# Fitting a nanobody to an ASCH domain-containing protein

Target, an ASCH domain-containing protein: MRVLAVKPKYAHNIIDGKKTIEVRSRETRIRERIAIYATSPEQKIIGTVEIVASSRCNDDIEYEIYKNEHLAPSEYYKEGKTCFWHLRRHLKFETPISYKPPKGAVVWSNFELPEGE

Starting nanobody: QVQLVESGGGLVQAGGSLTLSCVASGRTSNIYAVGWFRQAPGKEREFVAAIFLSDGSTNYADSVKGRFTISRDDAKNTVYLQMNSLKPEETAVYYCAALEVYIIGGRTVSKSYWGQGTQVTVSS

Here is the predicted structure of the unmutated complex.
């Protein structure tokens, strides 16, 4: 399963179902369930979520109108670069899984979920 | 096509109130959200408030929370901004904006429309 590294605040917002848009600098063709890794200081996989769509954010109007879905600060918007990854079907793990990303992993890594997750 | 017309701007004393209206006309069935923005002289346009037409949820800039209320009347294709306890620094041209949204093949496609703006002047 692909693992996405996310800062703890936003990672928990995703897995709690509060944040349904992830803000990134590139679109993605990935359409699958992914694991969410809460970075330092937590350093744990806290759950999974499905990427269902990707789009460019066309202007600051669209960015601010979707503020309740992305929960990201206004200064994260970059004209011509900001993209939305649309997330659905969040699943919070009962017990977060300790995880150490491979050396050189930046955005993505791979993790095999325990049976029953 | 969507046309937006703002009204309700004017001169008001600090601490006073105004209600802005945004009337949408034309092909309005695909409007997903309506927002208010403002631009003071020599400053960049900033977000004020938005309402999502599907569920009525709202979003506010921190500077206006508790003082401004966005609402809608679907029968009139009208969105309102109630502005209370106005401050002189809120003097600006206020713009209504509408966002159309489509999902095509797992992508979101969007289009924005702007009104002409209405001047709000808050005097000391």
């Amino acid at each position: 399963m692909r693992v996405l590294a996310v800062k703890p605040k936003y990672a928990h917002n995703i897995i709690d179902g509060k944040k349904t848009i992830e803000v990134r600098s590139r679109e993605t063709r990935i359409r699958e369930r992914i694991a969410i890794y809460a970075t330092s200081p937590e350093q744990k996989i806290i759950g999974t979520v499905e990427i269902v769509a990707s789009s460019r954010c066309n202007d600051d109007i669209e960015y601010e109108i979707y503020k309740n879905e992305h929960l990201a600060p206004s200064e994260y918007y970059k004209e011509g670069k900001t993209c939305f990854w649309h997330l659905r079907r969040h699943l919070k793990f009962e017990t977060p899984i300790s995880y150490k990303p491979p050396k050189g992993a930046v955005v993505w890594s791979n993790f095999e979920l325990p049976e029953g997750e | 096509q969507v046309q937006l017309v703002e009204s309700g701007g004017g001169l008001v004393q600090a601490g006073g109130s105004l209600t802005l209206s945004c009337v949408a006309s034309g092909r309005t069935s695909n409007i997903y959200a309506v927002g208010w923005f403002r631009q003071a002289p020599g400053k960049e346009r900033e977000f004020v408030a938005a309402i999502f037409l599907s569920d009525g949820s709202t979003n506010y800039a921190d500077s206006v929370k508790g003082r401004f209320t966005i609402s809608r009347d679907d029968a009139k294709n009208t969105v309102y901004l109630q502005m209370n306890s106005l401050k002189p620094e809120e003097t600006a041209v206020y713009y209504c904006a509408a966002l159309e949204v489509y999902i095509i093949g797992g992508r979101t496609v969007s289009k924005s429309y702007w009104g002409q703006g209405t001047q709000v002047t808050v005097s000391s």

The site is a mostly helical stretch of the target from D60 to E69, preceded by loop residues N58 and D59. It mixes acidic side chains with hydrophobic I61, I65 and Y66, and the nanobody meets it with all three CDR loops and part of its framework. Numbering runs sequentially along each chain, without an antibody scheme.

Every structure here, and every verdict on binding, is computed rather than measured. Each round mutates the binder and compares it with the reference, the best design up to then.

## CDR loops along the helix

Round 1. Binder S112, in CDR3, hydrogen-bonds to target D59 and rests against I61. Is the nanobody predicted to be a worse binder after S112->V?

Result: Yes, predicted binding is weaker, and the starting design remains the reference. The variant has no reliable pose. Valine lacks a hydroxyl, so losing the bond to D59 is a plausible cause.

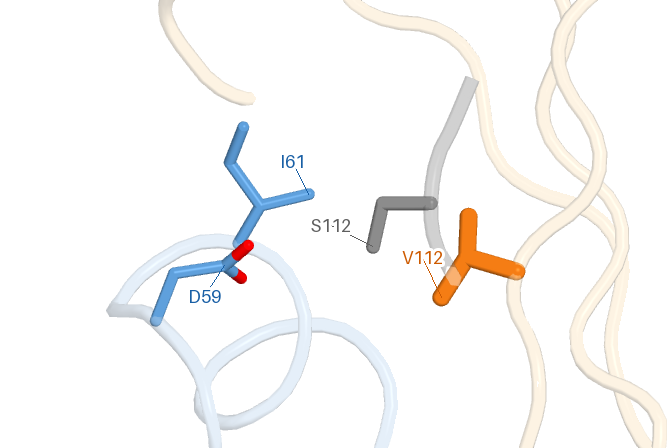
S112->V beside target D59 and I61, with the old side chain gray, the new one orange and target residues blue. Here and below, any dashes link polar atoms that lie close in one sampled model; the text goes by what most predictions agree on, which may be fewer bonds.

Round 2. A33, in CDR1, lies against target I65. Claim: the A33->G variant and the reference are predicted to bind about equally. True or false?

Result: False; the variant is predicted to bind better and becomes the reference. G33 only grazes I65, and the pose shifts. Binder Y32 now meets target I65, F37 meets D60, and W114 hydrogen-bonds to D59. Binder F52 leaves Y66, and S110 loses its hydrogen bonds to N58 and E62. Removing the methyl group may let the nanobody settle more favorably.

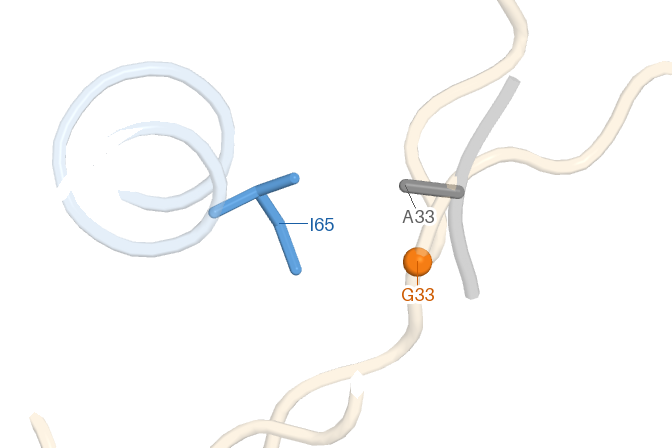
A33->G beside target I65.

Round 3. I51, in CDR2, brushes target I65, while L99, in CDR3, contacts E62, I65 and Y66. Is I51->T with L99->A worth pursuing?

Result: No, predicted binding is far worse, and no dependable pose emerges. Alanine probably cannot cover the hydrophobic patch as leucine does, though T51 may share the blame.

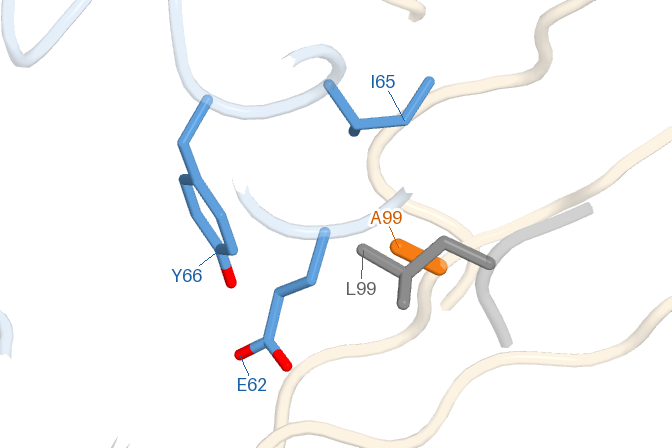
L99->A with target E62, I65 and Y66.

Round 4. Besides I51's light touch on target I65, CDR2 offers a hydrogen bond from S57 to target N68. Would you expect I51->S with S57->Y to destabilise the complex?

Result: Yes, the model suggests severe destabilisation and cannot place the binder with confidence. Tyrosine may be too long to keep the N68 bond, and a polar residue at 51 may weaken the nanobody's own core.

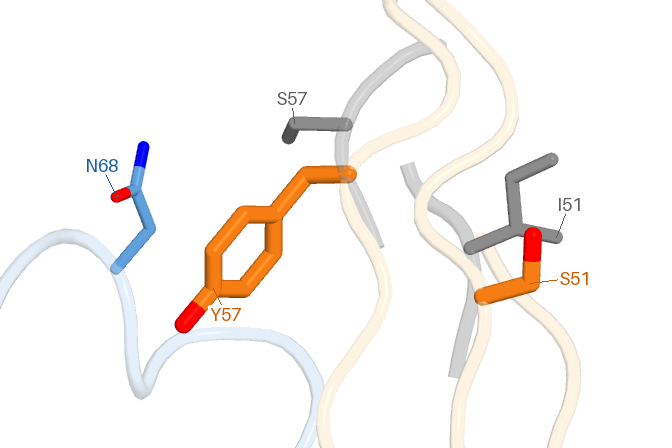
S57->Y and I51->S, with target N68.

## Facing target I61 and I65

Round 5. A97, at the base of CDR3, sits against target I61, and S112 bonds to D59. Does A97->R with S112->Y make a worse binder in the model?

Result: Yes, a much worse one, with no trustworthy pose. Two small residues become large, so crowding around I61 is likely, even though arginine's charge might seem to suit this acidic target.

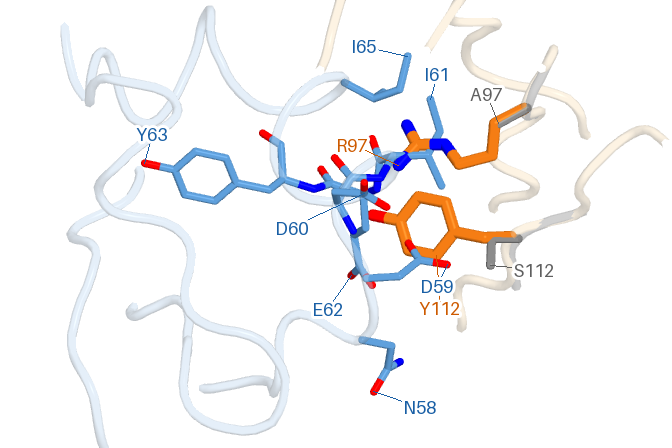
S112->Y and A97->R laid onto the reference pose, near target D59, D60, I61 and E62.

Round 6. G33 grazes target I65, and S112 bonds to D59. Claim: G33->E with S112->N leaves predicted binding about equal. True or false?

Result: False; predicted binding falls sharply, and the pose is uncertain. Glutamate would bring bulk and negative charge to a hydrophobic spot among acidic residues. Asparagine can hydrogen-bond, but its own effect cannot be separated here.

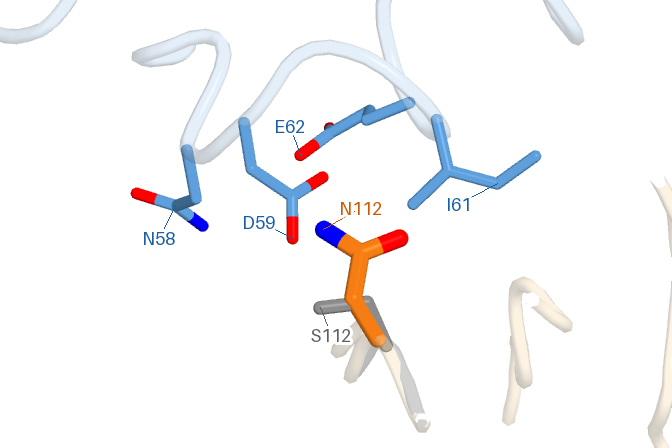
S112->N laid onto the reference pose, near target N58, D59, I61 and E62.

Round 7. G33 lies near target I65 and A97 against I61. Is the G33->P, A97->L variant worth pursuing?

Result: No, it is predicted to bind far worse and finds no convincing pose. Proline constrains the backbone and leucine needs more room than alanine, so either could spoil a close fit.

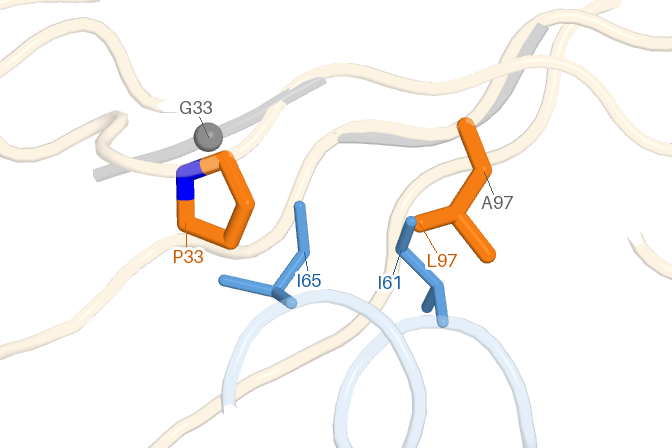
A97->L and G33->P laid onto the reference pose, with target I61 and I65.

Round 8. G33 skims target I65, while L53, in CDR2, has no lasting target contact. Would you expect G33->A with L53->F to destabilise the complex?

Result: Yes, the modelled complex is less stable. F53 makes no lasting contact either, but A33 presses on I65 and the pose shifts. Binder A50 gains target I65, F52 trades N68 for Y66, and S110 bonds to E62 again; Y32 loses I65 and F37 loses D60. This partly reverses round 2, which points toward the methyl group without clearing F53.

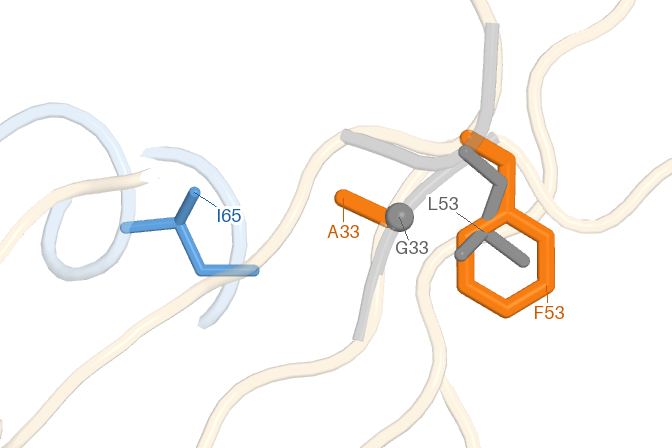
G33->A and L53->F with target I65, the old binder laid onto the new pose.

Round 9. F52, in CDR2, contacts target I65 and N68, and G33 grazes I65. Is predicted binding worse after G33->Q with F52->I?

Result: Yes, far worse, with no reliable pose. Glutamine may not fit where glycine sat, although the isoleucine's contribution is unknown.

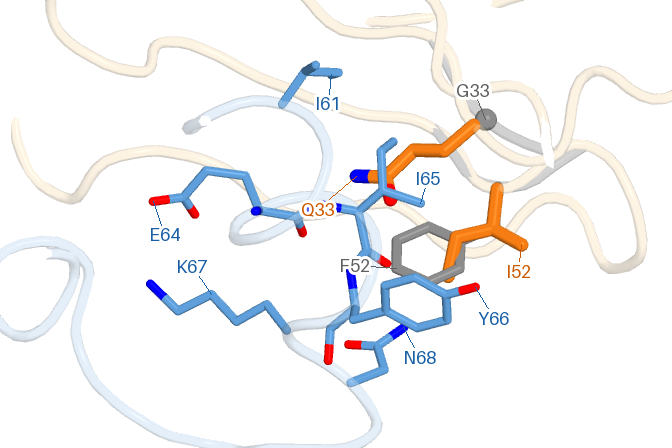
F52->I and G33->Q laid onto the reference pose, near target E64, I65, Y66 and N68.

## Around target E62 and Y66

Round 10. S54, in CDR2, has no stable target contact, and S110, in CDR3, only brushes E62 and Y66. Claim: S54->K with S110->R leaves predicted binding about equal. True or false?

Result: False; predicted binding improves, and both mutations join G33 in the reference. R110 lies against target E62 and Y66 and forms a salt bridge with E62. Binder S112 regains I61, while W114 loses D59 and D60. The salt bridge is the likeliest explanation, but K54, despite making no steady contact, could help through its positive charge.

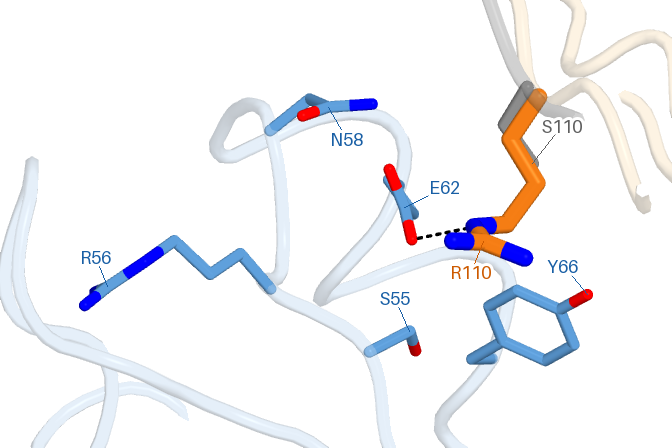
S110->R with target S55, R56, N58, E62 and Y66.

Round 11. V34, in CDR1, lightly touches target I65, and R110 pairs with E62 and leans on Y66. Is V34->Y with R110->Y worth pursuing?

Result: No, predicted binding is much weaker. Y110 contacts target E62, Y66 and H86 but cannot form a salt bridge. Y34 still only grazes I65; this position usually points into the nanobody's core, where a large ring could also do harm.

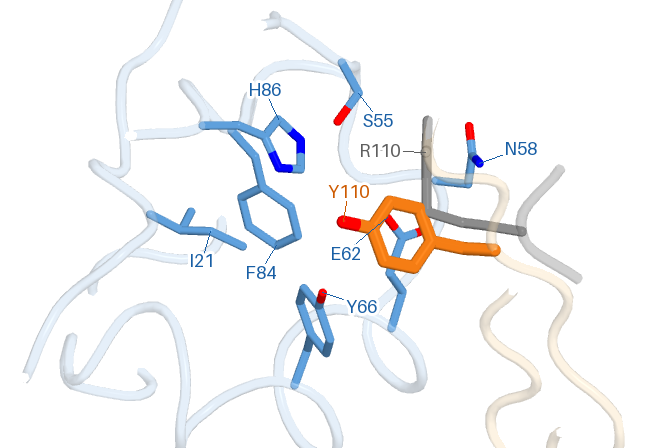
R110->Y with nearby target residues including E62, Y66, F84 and H86.

Round 12. L99 contacts target E62, I65 and Y66. Would you expect L99->M to destabilise the complex?

Result: Yes, the complex is predicted to be less stable. M99 reaches the same three residues, and binder W114 regains D60. However, Y32 loses a hydrogen bond to target E69, R110 fits less closely against E62, and S112 leaves I61. Leucine's branched shape may seat its neighbors better than flexible methionine does.

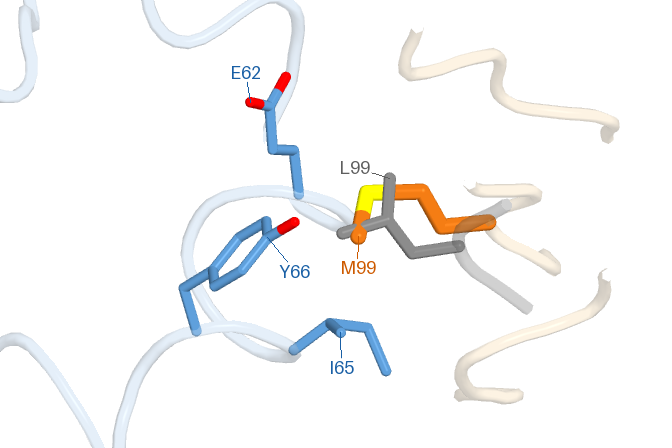
L99->M with target E62, I65 and Y66.

Round 13. G35, in CDR1, barely reaches target I65, and R110 bridges to E62 beside Y66. Is the nanobody predicted to bind worse after G35->S with R110->L?

Result: Yes, far worse, and its placement is uncertain. Leucine cannot pair with E62's charge, and serine may crowd the space near I65. Either could contribute.

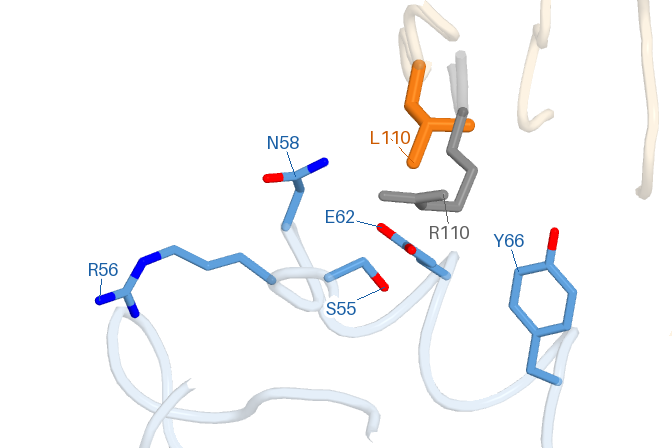
R110->L with target S55, R56, N58, E62 and Y66.

## CDR1, CDR2 and the rim of the site

Round 14. V34 grazes target I65, and F52 now rests on N68. Claim: the V34->I, F52->V variant and the reference are predicted to bind about equally. True or false?

Result: False; the variant is predicted to bind better, and both mutations enter the reference. I34 and V52 each touch I65 only lightly, while binder T58 gains a backbone hydrogen bond to target N68. Removing the ring may let CDR2 approach N68, or isoleucine may fill the core better; neither is tested alone.

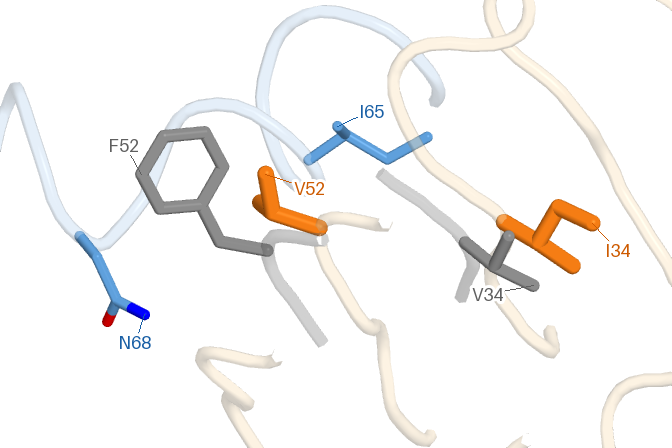
F52->V and V34->I with target I65 and N68.

Round 15. G33 still skims target I65. Is G33->N worth pursuing?

Result: No, predicted binding drops steeply, with no dependable pose. This single mutation implicates position 33 directly: there seems to be too little room for an amide beside I65.

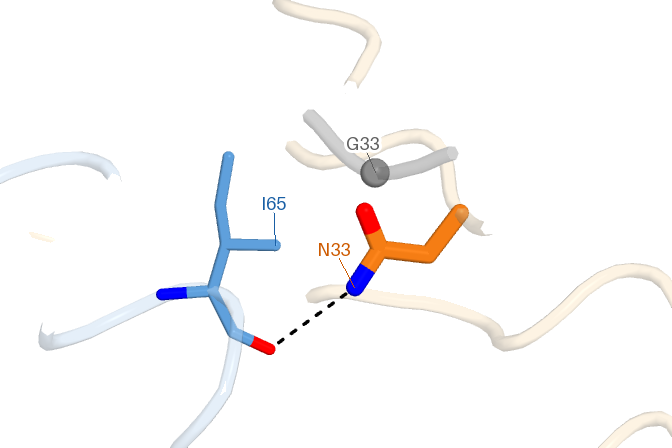
G33->N beside target I65.

Round 16. Take the same light contact between G33 and target I65. Would you expect G33->E alone to destabilise the complex?

Result: Yes, the predicted loss is large, and the pose is unreliable. Glutamate may therefore have been enough to explain round 6. Since neutral asparagine also fares badly, bulk or backbone shape probably matters beyond any charge repulsion.

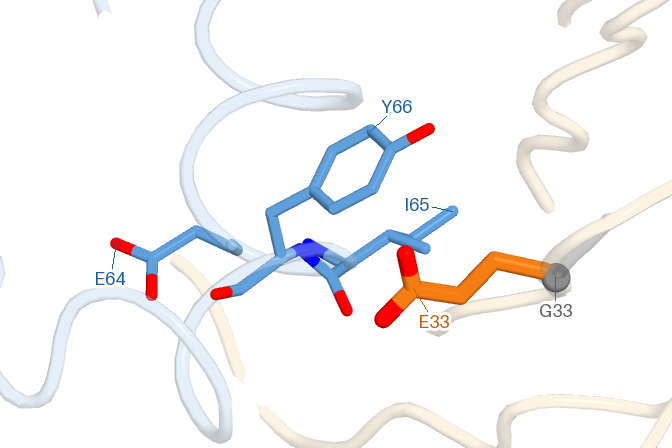
G33->E laid onto the reference pose, with target E64, I65 and Y66.

Round 17. Y32, in CDR1, lies on target I65 and Y66 and hydrogen-bonds to E69, while R110 bridges to E62. Does Y32->N with R110->A give a worse predicted binder?

Result: Yes, predicted binding is weaker. N32 only brushes Y66, and A110 only brushes N58 and E62. Binder W114 gains target D60, but A50 loses I65, T58 loses N68 and S112 loses I61. Both shorter side chains give up close contacts, so the cost may be shared.

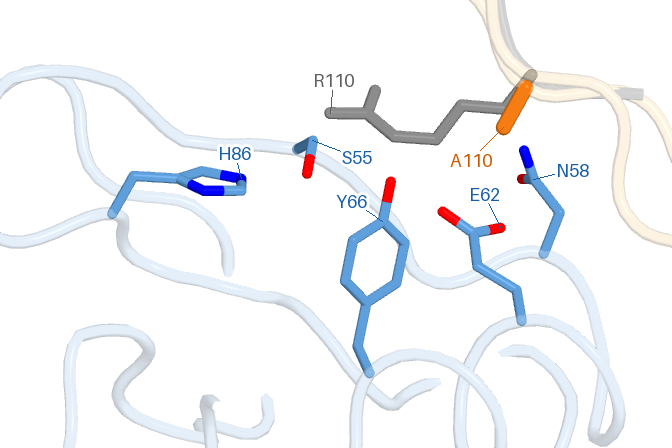
R110->A with target S55, N58, E62, Y66 and H86.

Round 18. S29, in CDR1, makes no lasting target contact. Claim: S29->F leaves predicted binding about equal. True or false?

Result: True, the prediction is about the same, and the reference stays. F29 makes no lasting contact either, so the position probably lies outside the interface.

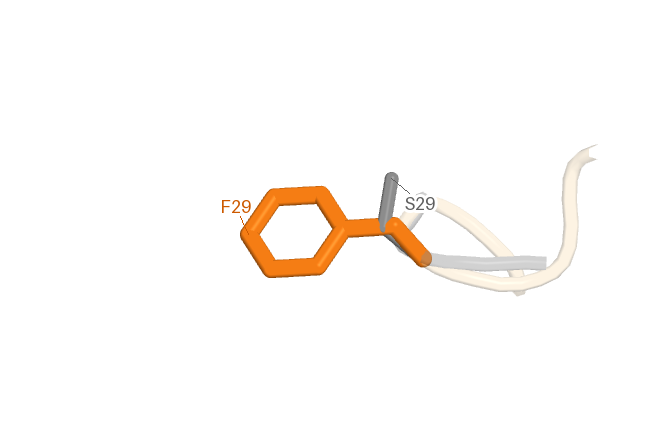
S29->F, with no target residue close enough to be drawn.

## What this target wants from a binder

The best design comes from round 14 and carries A33->G, V34->I, F52->V, S54->K and S110->R. It is predicted to bind far better than the start, with a confidently modelled interface.

Final nanobody: QVQLVESGGGLVQAGGSLTLSCVASGRTSNIYGIGWFRQAPGKEREFVAAIVLKDGSTNYADSVKGRFTISRDDAKNTVYLQMNSLKPEETAVYYCAALEVYIIGGRTVRKSYWGQGTQVTVSS

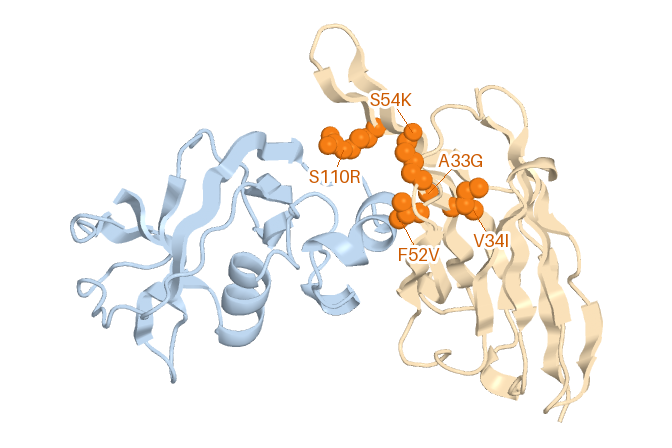
The whole final complex, with the target pale blue, the binder pale orange and side chains that differ from the start as orange spheres.

The predictions favor a close hydrophobic fit over the target's helix. Binder F37, A97 and W114 surround target I61, F47 meets E64, and Y32, A50 and L99 cover I65, with Y32 and L99 also reaching Y66. Leucine is preferred to methionine at 99, and glycine to everything tried at 33.

Around that patch, they favor polar partners: binder R45 for target D60, R110 for E62, S112's hydroxyl for D59, Y32's hydroxyl for E69 and the T58 backbone for N68. Valine at 52 with isoleucine at 34, and arginine at 110 with lysine at 54, are supported as pairs.

The predictions argue against adding a side chain at 33 or putting valine at 112. Bulk at 97, polar residues at 51 and uncharged residues at 110 also look unfavorable, although each was tried only alongside another mutation.